# Mutating a nanobody against Rap1 GTPase-GDP dissociation stimulator 1-like

A lone tyrosine, the only aromatic residue of the site, sits in a loop near the end of the target chain, beside a helical surface rich in leucine and isoleucine. The target is Rap1 GTPase-GDP dissociation stimulator 1-like, from Euteleostomi, and the sequence may be one domain of it.

Target sequence: MDNLSDALEKLKLASKDSATDSVDSCLDCLLKALANNHTEASVKIQEMGVLTLLPTLLSPQSSCTPKVANLIAELAKNEFMRGPCVEAGLIPPLIQLLTSSDQEVLLQTGRALGNICYDSRK

Starting nanobody: QVQLQESGGGLVQPGGSLRLSCAASGFSFRNSIMSWVRQAPGEGREWVSSIILIRGKTYYADSVKGRFTIARDNVKNTLYLLMDSLKSDDTAVYYCARFDLPSGGFSWGQGTQVTVSS

Predicted starting complex, target first:
């Protein structure tokens, strides 16, 4: 998880600087970490405050948006992450992306909303 | 199959009101996120409002918040958009859209024209 922590720190910095290539590589690292150990990676992503950063990365004009939506979909596969995703404010920007003409954006946004909203309870 | 039929559009003066309807069939209404999306001439599509039907949670674009209300009738499988205090900027074709939570399927209606003009 040292690599995950480094990627999370870099993601925070890159998002502030609008460094799209750096954001993209950080997202790949996070996705790989989730594939290796979903629970451990999810907890770290939440602890590092990254969930609340993700709404700002869901711009319709950004080339990273499909990958951000994919990350959210992968996070929300685990039931315990669905509530935190709602509390982080991810639903409104994802809903807005449903107007996209980009097929990859639509696919990944749909996956993210489906996973977040399935059995989501107050 | 999935059918979404919008109605209730028309010509209205600024400050006026309209109620749009979207009759839905061919799917489980409850398991959907239903949305209103609009498109003005020469512009991209703009999200207006959504409701997550299973929870009743509603969302609005800032441009319509406080003026528009999304509502549903689960018996009639009908989605509504109640539009008050209409402005010329609200002139657009309004589409009903459905996202199916179980399958991820996405569908659009044909649209209904709303024109706000003196």
């Amino acid at each position: 998880m040292d690599n995950l922590s480094d990627a999370l720190e870099k993601l925070k910095l890159a998002s502030k600087d609008s460094a799209t290539d750096s954001v993209d590589s950080c997202l790949d690292c996070l996705l790989k970490a989730l594939a290796n150990n979903h629970t451990e990676a999810s907890v770290k992503i939440q602890e590092m405050g990254v969930l609340t950063l993700l709404p700002t990365l869901l711009s319709p004009q950004s080339s990273c948006t499909p990958k951000v939506a994919n990350l959210i979909a992968e996070l929300a596969k685990n039931e315990f992450m669905r509530g935190p995703c709602v509390e982080a404010g991810l639903i409104p920007p994802l809903i807005q992306l449903l107007t996209s003409s980009d097929q990859e954006v639509l696919l990944q946004t749909g996956r993210a909303l489906g996973n977040i909203c399935y059995d989501s309870r107050k | 199959q999935v059918q979404l039929q919008e109605s209730g559009g028309g010509l209205v003066q600024p400050g006026g009101s309209l109620r749009l309807s979207c009759a839905a069939s061919g799917f489980s209404f409850r398991n959907s996120i239903m949305s209103w999306v609009r498109q003005a001439p020469g512009e991209g599509r703009e999200w207006v409002s959504s409701i997550i039907l299973i929870r009743g949670k509603t969302y609005y674009a800032d441009s319509v918040k406080g003026r528009f209300t999304i509502a549903r009738d689960n018996v009639k499988n009908t989605l509504y958009l109640l539009m008050d205090s209409l402005k010329s900027d609200d002139t657009a074709v309004y589409y009903c859209a459905r996202f199916d939570l179980p399958s991820g399927g996405f569908s659009w209606g044909q649209g209904t024209q709303v024109t706000v003009s003196s």

The structures here are computed, not measured, so every effect on binding is a prediction too. Residues are numbered sequentially along each chain, without an antibody numbering scheme.

The starting nanobody uses its binding loops, CDR1, CDR2 and CDR3, along with its framework. Ile33 in CDR1 touches target Leu113, CDR2 covers target Ile91, Pro92 and Ile95, and CDR3 reaches target Leu98, Gly110 and Cys117. In the framework, Val37 and Arg45 meet target Thr99, while Trp47 lies against target Ile95 and Gln96. Each design below mutates the nanobody, starting from the best design so far.

## Design 1: Leu101Ser

Leu101 in CDR3 rests against target Cys117, and the mutation substitutes a small, polar serine. The design ranks lower than the starting nanobody. It has no reliably modeled pose, so its contacts are unknown, though the loss of a nonpolar surface against the cysteine is a plausible cause.

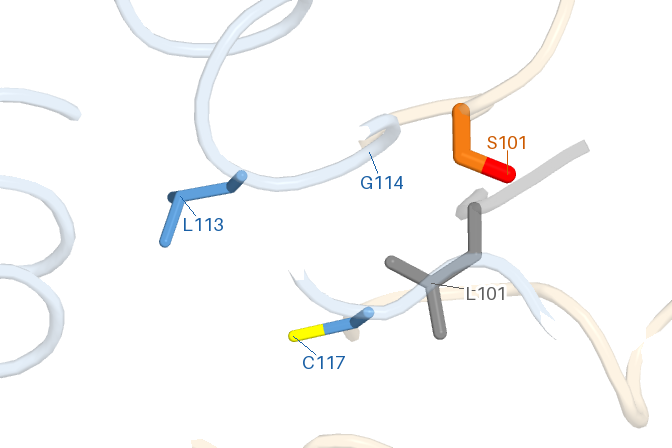
Leu101Ser, with the old side chain in gray, the new one in orange, and target Leu113, Gly114 and Cys117 in blue. Dashes in these pictures mark polar contacts in a single prediction; the text follows the consensus of the predictions, so the two can differ.

## Design 2: Phe99Met

Phe99 in CDR3, which touches target Leu98 and Gly110, becomes a flexible methionine. Predicted affinity is about the same, and the starting nanobody stays in place. Met99 keeps the contact with target Gly110 and trades Leu98 for Leu113, so one hydrophobic contact may simply compensate for another.

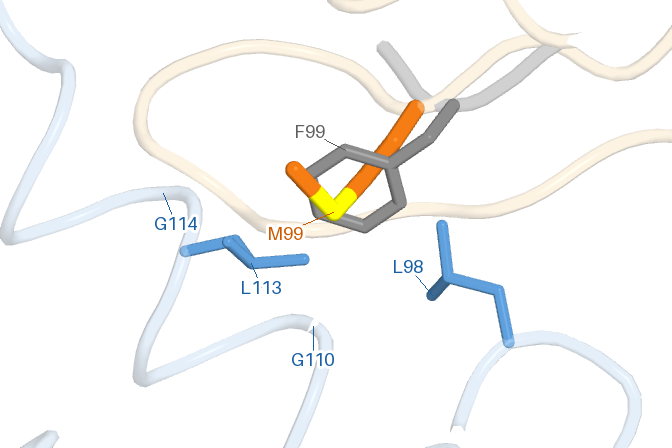
Phe99Met beside target Leu98, Gly110, Leu113 and Gly114.

## Design 3: Gly105Gln

Gly105 in CDR3 makes no lasting contact with the target. Replacing it with glutamine leaves the ranking essentially unchanged, and glycine stays. The new side chain finds no steady partner either, which probably explains the indifference.

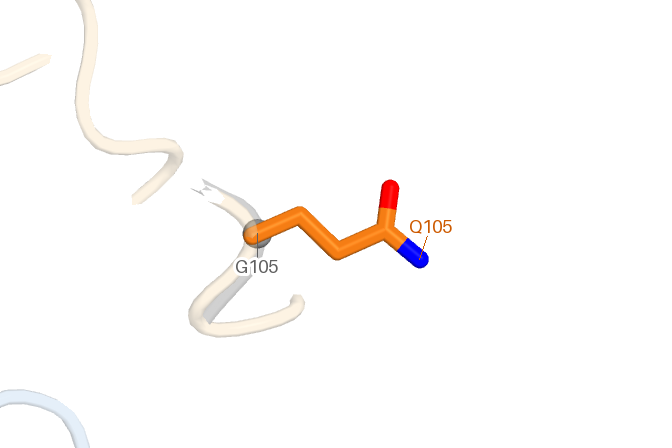
Gly105Gln, with no target residue near enough to be drawn.

## Design 4: Ile54Val and Gly104Arg

Ile54 in CDR2 shortens to valine, and Gly104 in CDR3 becomes arginine. Neither original residue touches the target consistently. The pair gives a predicted gain, and both mutations are carried forward in the best design so far.

Val54 has no steady contact, but Arg104 lies along target Gly110 and Arg111 and hydrogen-bonds to Asn115. A glycine leaves room on a helix surface, which a long side chain with a polar tip can use. Elsewhere, binder Asn31 and Pro102 now meet target Tyr118, binder Ile33 reaches target Ile95, and binder Arg55 is no longer near the like-charged target Arg121. The contacts suggest a role for Arg104, but the effects of the two mutations cannot be separated.

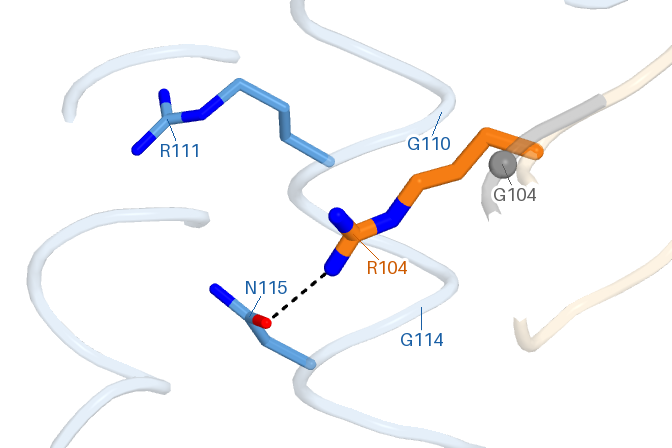
Gly104Arg beside target Gly110, Arg111, Gly114 and Asn115.

## Design 5: Phe106Trp

Phe106 in CDR3 leans on target Leu98. With the larger tryptophan there, the design ranks level with the best design so far and is set aside. Trp106 touches the same leucine, while binder Ile33 loses target Ile95. The extra ring surface appears to find nothing new to cover.

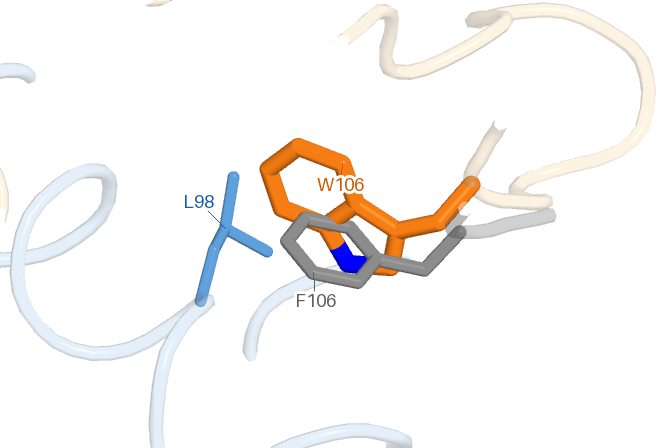
Phe106Trp next to target Leu98.

## Design 6: Phe99Leu

Leucine replaces the ring of binder Phe99, which lies against target Leu98 and Gly110. Predicted affinity is higher, and this becomes the best design so far.

Leu99 retains those partners and adds target Leu113. Binder Arg104 also gains target Gly114, although binder Ile33 and Leu101 lose target Ile95 and Leu113, respectively. Leucine's forked end seems to fit between target Leu98 and Leu113, whereas phenylalanine and methionine each engage only one side.

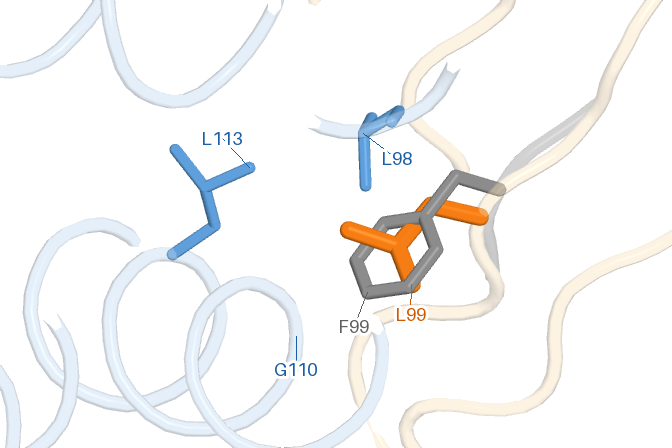
Phe99Leu among target Leu98, Gly110 and Leu113.

## Design 7: Arg104Tyr

Binder Arg104 covers target Gly110 and Gly114 and hydrogen-bonds to Asn115. Mutating it to tyrosine is expected neither to help nor to hurt, so arginine remains. Tyr104 reproduces these interactions and adds target Arg111, while binder Leu101 gains target Gly114 and binder Leu99 loses target Leu98. Reach and a hydrogen-bonding tip seem to matter more here than positive charge.

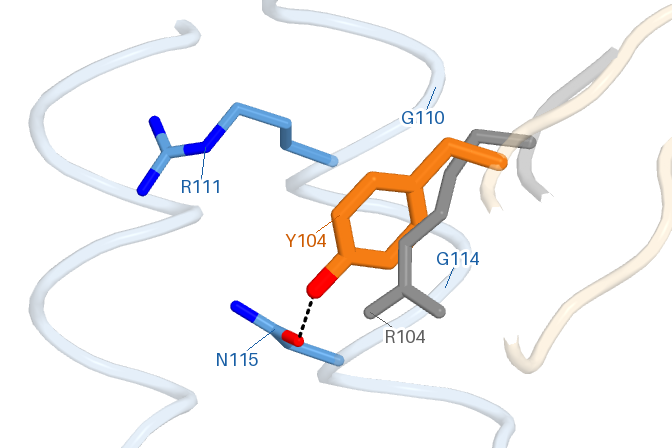
Arg104Tyr with target Gly110, Arg111, Gly114 and Asn115.

## Design 8: Phe106Tyr

This mutation adds a hydroxyl to binder Phe106, the ring that touches target Leu98. The ranking hardly moves, and the mutation is not kept. Tyr106 holds the contact and hydrogen-bonds to that leucine's backbone. Meanwhile, binder Arg104 leaves target Gly114 and approaches the positive target Arg111. That repulsion, or the cost of stripping water from the hydroxyl, may cancel the new bond.

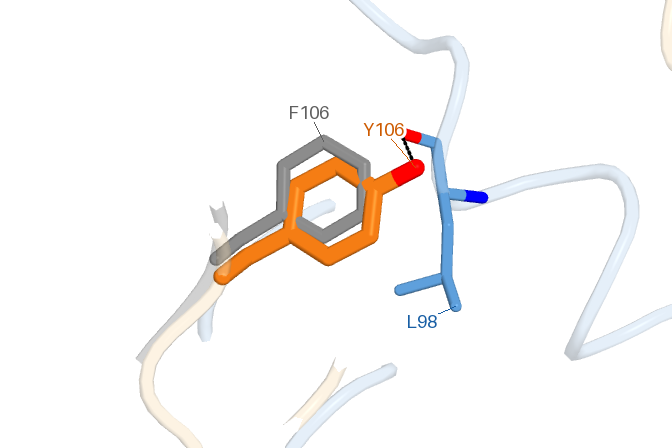
Phe106Tyr next to target Leu98.

## Design 9: Ser50Val

Ser50 in CDR2 sits against target Ile95 and becomes valine, which is branched and nonpolar. The result is a large predicted loss. The nanobody cannot be placed on the target with confidence, so any explanation is tentative. Binder Trp47 and Tyr59 also touch this isoleucine and may leave too little room for valine.

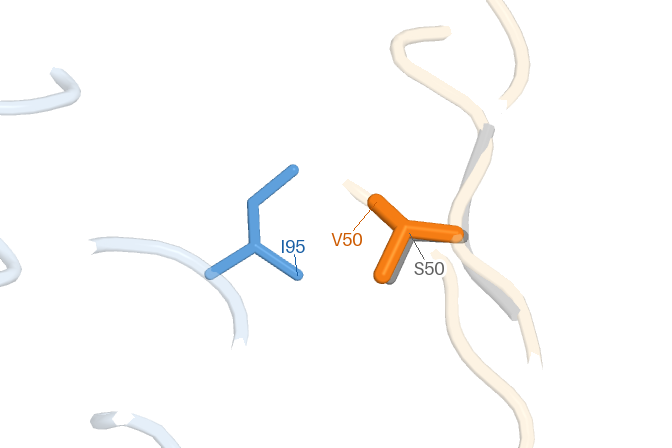
Ser50Val laid onto the earlier design's pose, beside target Ile95.

## Design 10: Phe106Leu

Binder Phe106, still in contact with target Leu98, now becomes the smaller leucine. This design ranks higher and takes over as the best design so far.

The new leucine only grazes target Leu98 and the target's own Leu106. Binder Val54 gains a contact with target Asp119, and binder Arg104 loses target Gly114. The local contacts do not explain the gain, though removing the ring may let the nanobody settle differently.

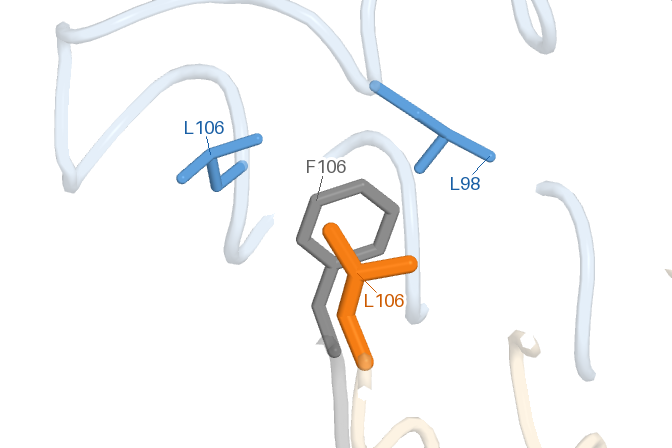
Binder mutation Phe106Leu near target Leu98 and Leu106.

## Design 11: Arg30Tyr

Arg30 in CDR1 forms a salt bridge with target Asp119, and the mutation replaces it with uncharged tyrosine. Predicted affinity holds roughly steady, so arginine is retained. Tyr30 gives up the bridge and rests against target Lys122. Either the new contact compensates or the bridge contributes little.

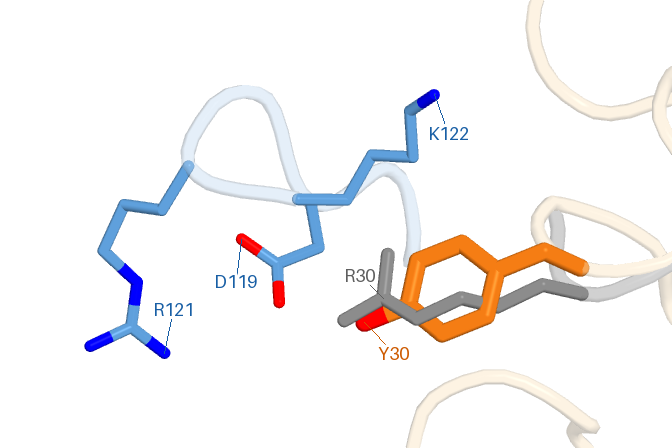
Arg30Tyr with target Asp119, Arg121 and Lys122.

## Design 12: Tyr59Ser and Arg104Tyr

Tyr59 in CDR2, which spans target Ile91, Pro92 and Ile95, shrinks to serine. At the same time, tyrosine replaces binder Arg104, which touches target Gly110 and hydrogen-bonds to Asn115. The design ranks far lower than the best design so far.

Ser59 scarcely reaches target Ile95, whereas Tyr104 lies over target Gly110, Arg111 and Gly114 and keeps the hydrogen bond. Since Arg104Tyr alone is neutral in an earlier background, the likelier cause is that the hydrophobic patch has lost the cover of Tyr59.

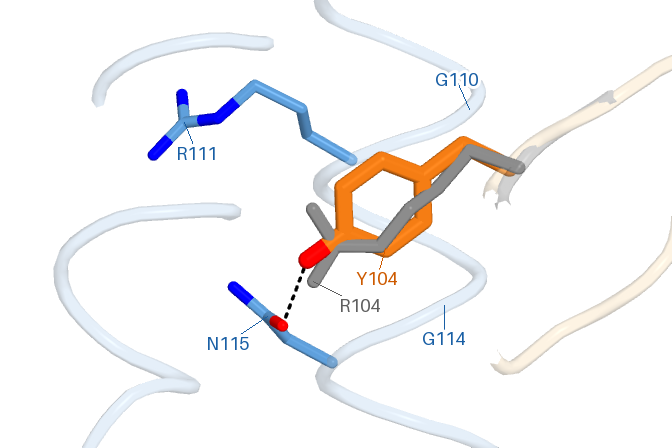
Arg104Tyr beside target Gly110, Arg111, Gly114 and Asn115.

## Design 13: Tyr59Trp

Here binder Tyr59, lying across target Ile91, Pro92 and Ile95, grows to tryptophan. The mutation is expected to hurt. Trp59 touches the same residues, but binder Ile52 loses target Ile91 and binder Val54 loses target Asp119. The bulkier ring probably displaces its CDR2 neighbors.

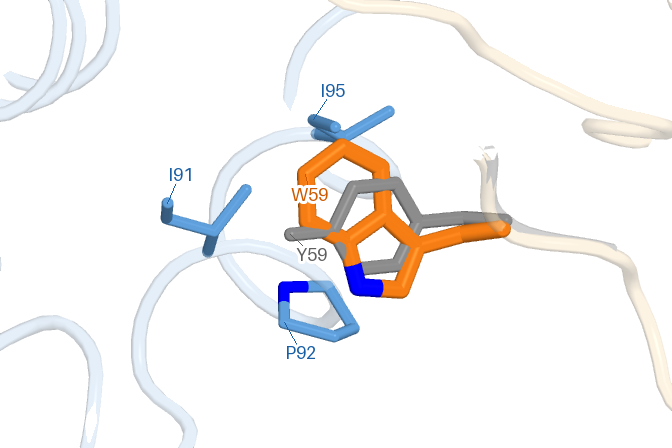
Tyr59Trp with target Ile91, Pro92 and Ile95.

## Design 14: Pro102Ile

Pro102 in CDR3, a partner of target Tyr118, becomes isoleucine. There is no clear predicted gain or loss, and proline stays. Ile102 meets the same tyrosine, while binder Leu101 loses touch with it and binder Arg104 regains target Gly114. Either nonpolar side chain seems adequate beside the ring.

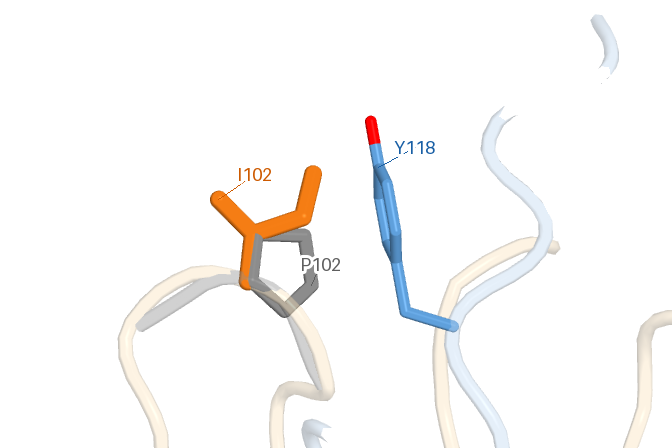
Pro102Ile next to target Tyr118.

## Design 15: Ser35Met

Ser35 in CDR1 only brushes target Ile95. With the longer methionine in its place, the design ranks about the same and is not carried forward. Met35 reaches target Leu98, which binder Leu99 already contacts, so further covering may add little.

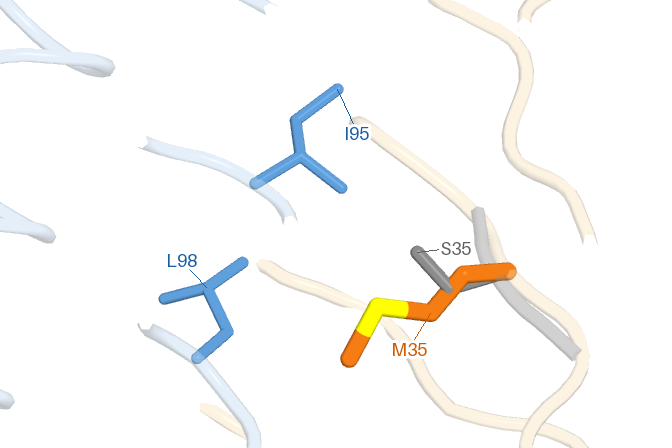
Ser35Met near target Ile95 and Leu98.

## Design 16: Leu99Val

Binder Leu99, which bridges target Leu98 and Leu113, becomes valine, one carbon smaller. Predicted affinity is much lower. Val99 keeps target Leu98 but loses Leu113, and binder Asn31 no longer rests on target Tyr118. Valine branches close to the backbone and is probably too short to fill the space between the leucines.

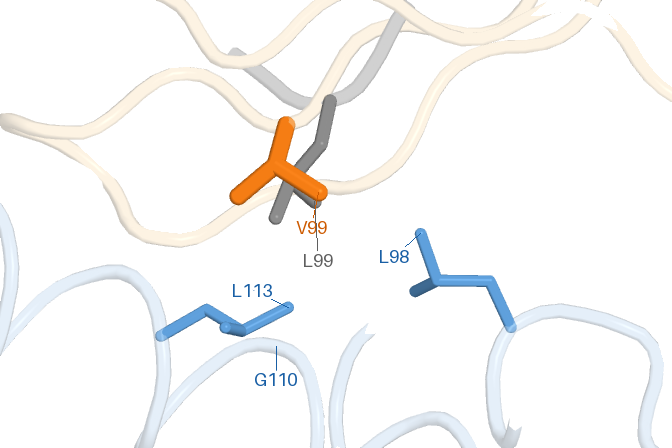
Leu99Val among target Leu98, Gly110 and Leu113.

## Design 17: Asn31Lys and Leu99Ser

Asn31 in CDR1, which touches target Tyr118 and hydrogen-bonds to the backbone of Asp119, becomes lysine. Binder Leu99, between target Leu98 and Leu113, becomes serine. Together they bring a large predicted loss.

Neither new residue holds a steady contact. Binder Pro102 loses target Tyr118, and binder Arg104 loses target Gly110 and Asn115, although binder Leu106 now sits against target Leu98 and Leu106. The result fits the poor showing of a short side chain in Leu99Val, but either mutation could contribute.

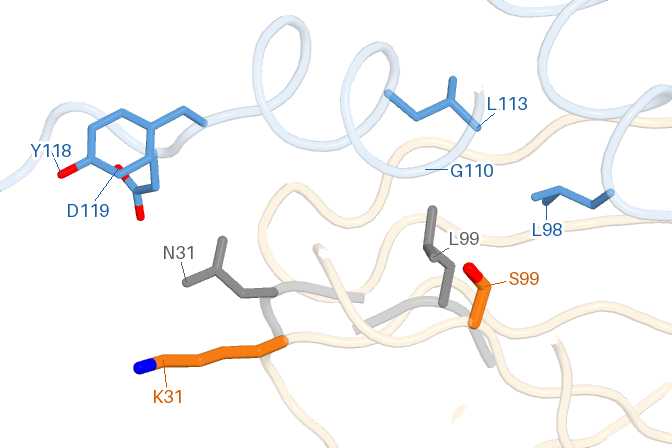
Leu99Ser and Asn31Lys with target Leu98, Gly110, Leu113, Tyr118 and Asp119.

## Ile54Val, Phe99Leu, Gly104Arg and Phe106Leu together

The best design overall is design 10, which carries these four mutations. It ranks far higher than the starting nanobody, and its interface is modeled with confidence.

Final nanobody: QVQLQESGGGLVQPGGSLRLSCAASGFSFRNSIMSWVRQAPGEGREWVSSIILVRGKTYYADSVKGRFTIARDNVKNTLYLLMDSLKSDDTAVYYCARLDLPSRGLSWGQGTQVTVSS

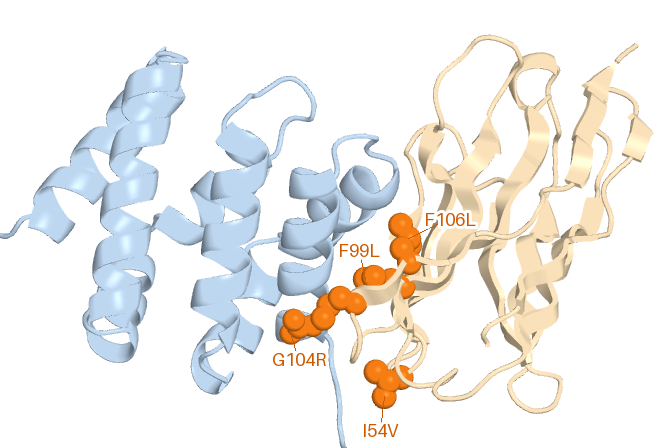
The whole final complex, with the target in pale blue, the binder in pale orange and the side chains that differ from the start as orange spheres.

## What this target wants from a binder

The predictions favor closely fitted nonpolar side chains over the target's helices. At binder position 99, leucine does best of the residues tried, reaching both target Leu98 and Leu113. At binder position 106, leucine is preferred to an aromatic ring, for reasons that remain unclear. Around target Ile91, Pro92 and Ile95, the favored arrangement is binder Tyr59 and the small Ser50, alongside Trp47 and Ile52.

Near target Gly110 and Asn115, the higher-ranking designs place a long, hydrogen-bonding side chain at binder position 104. Arginine and tyrosine serve about equally, both in the company of Val54. Target Tyr118 is met by binder Asn31, Leu101 and Pro102, and isoleucine can stand in for the proline.

The predictions argue against valine at binder position 50, serine at 101, shrinking or enlarging Tyr59, and shortening Leu99. The mutations tried at binder positions 30, 35 and 105 make little difference. On this surface, the models favor a side chain of fitting length and shape over one that is merely larger or more hydrophobic.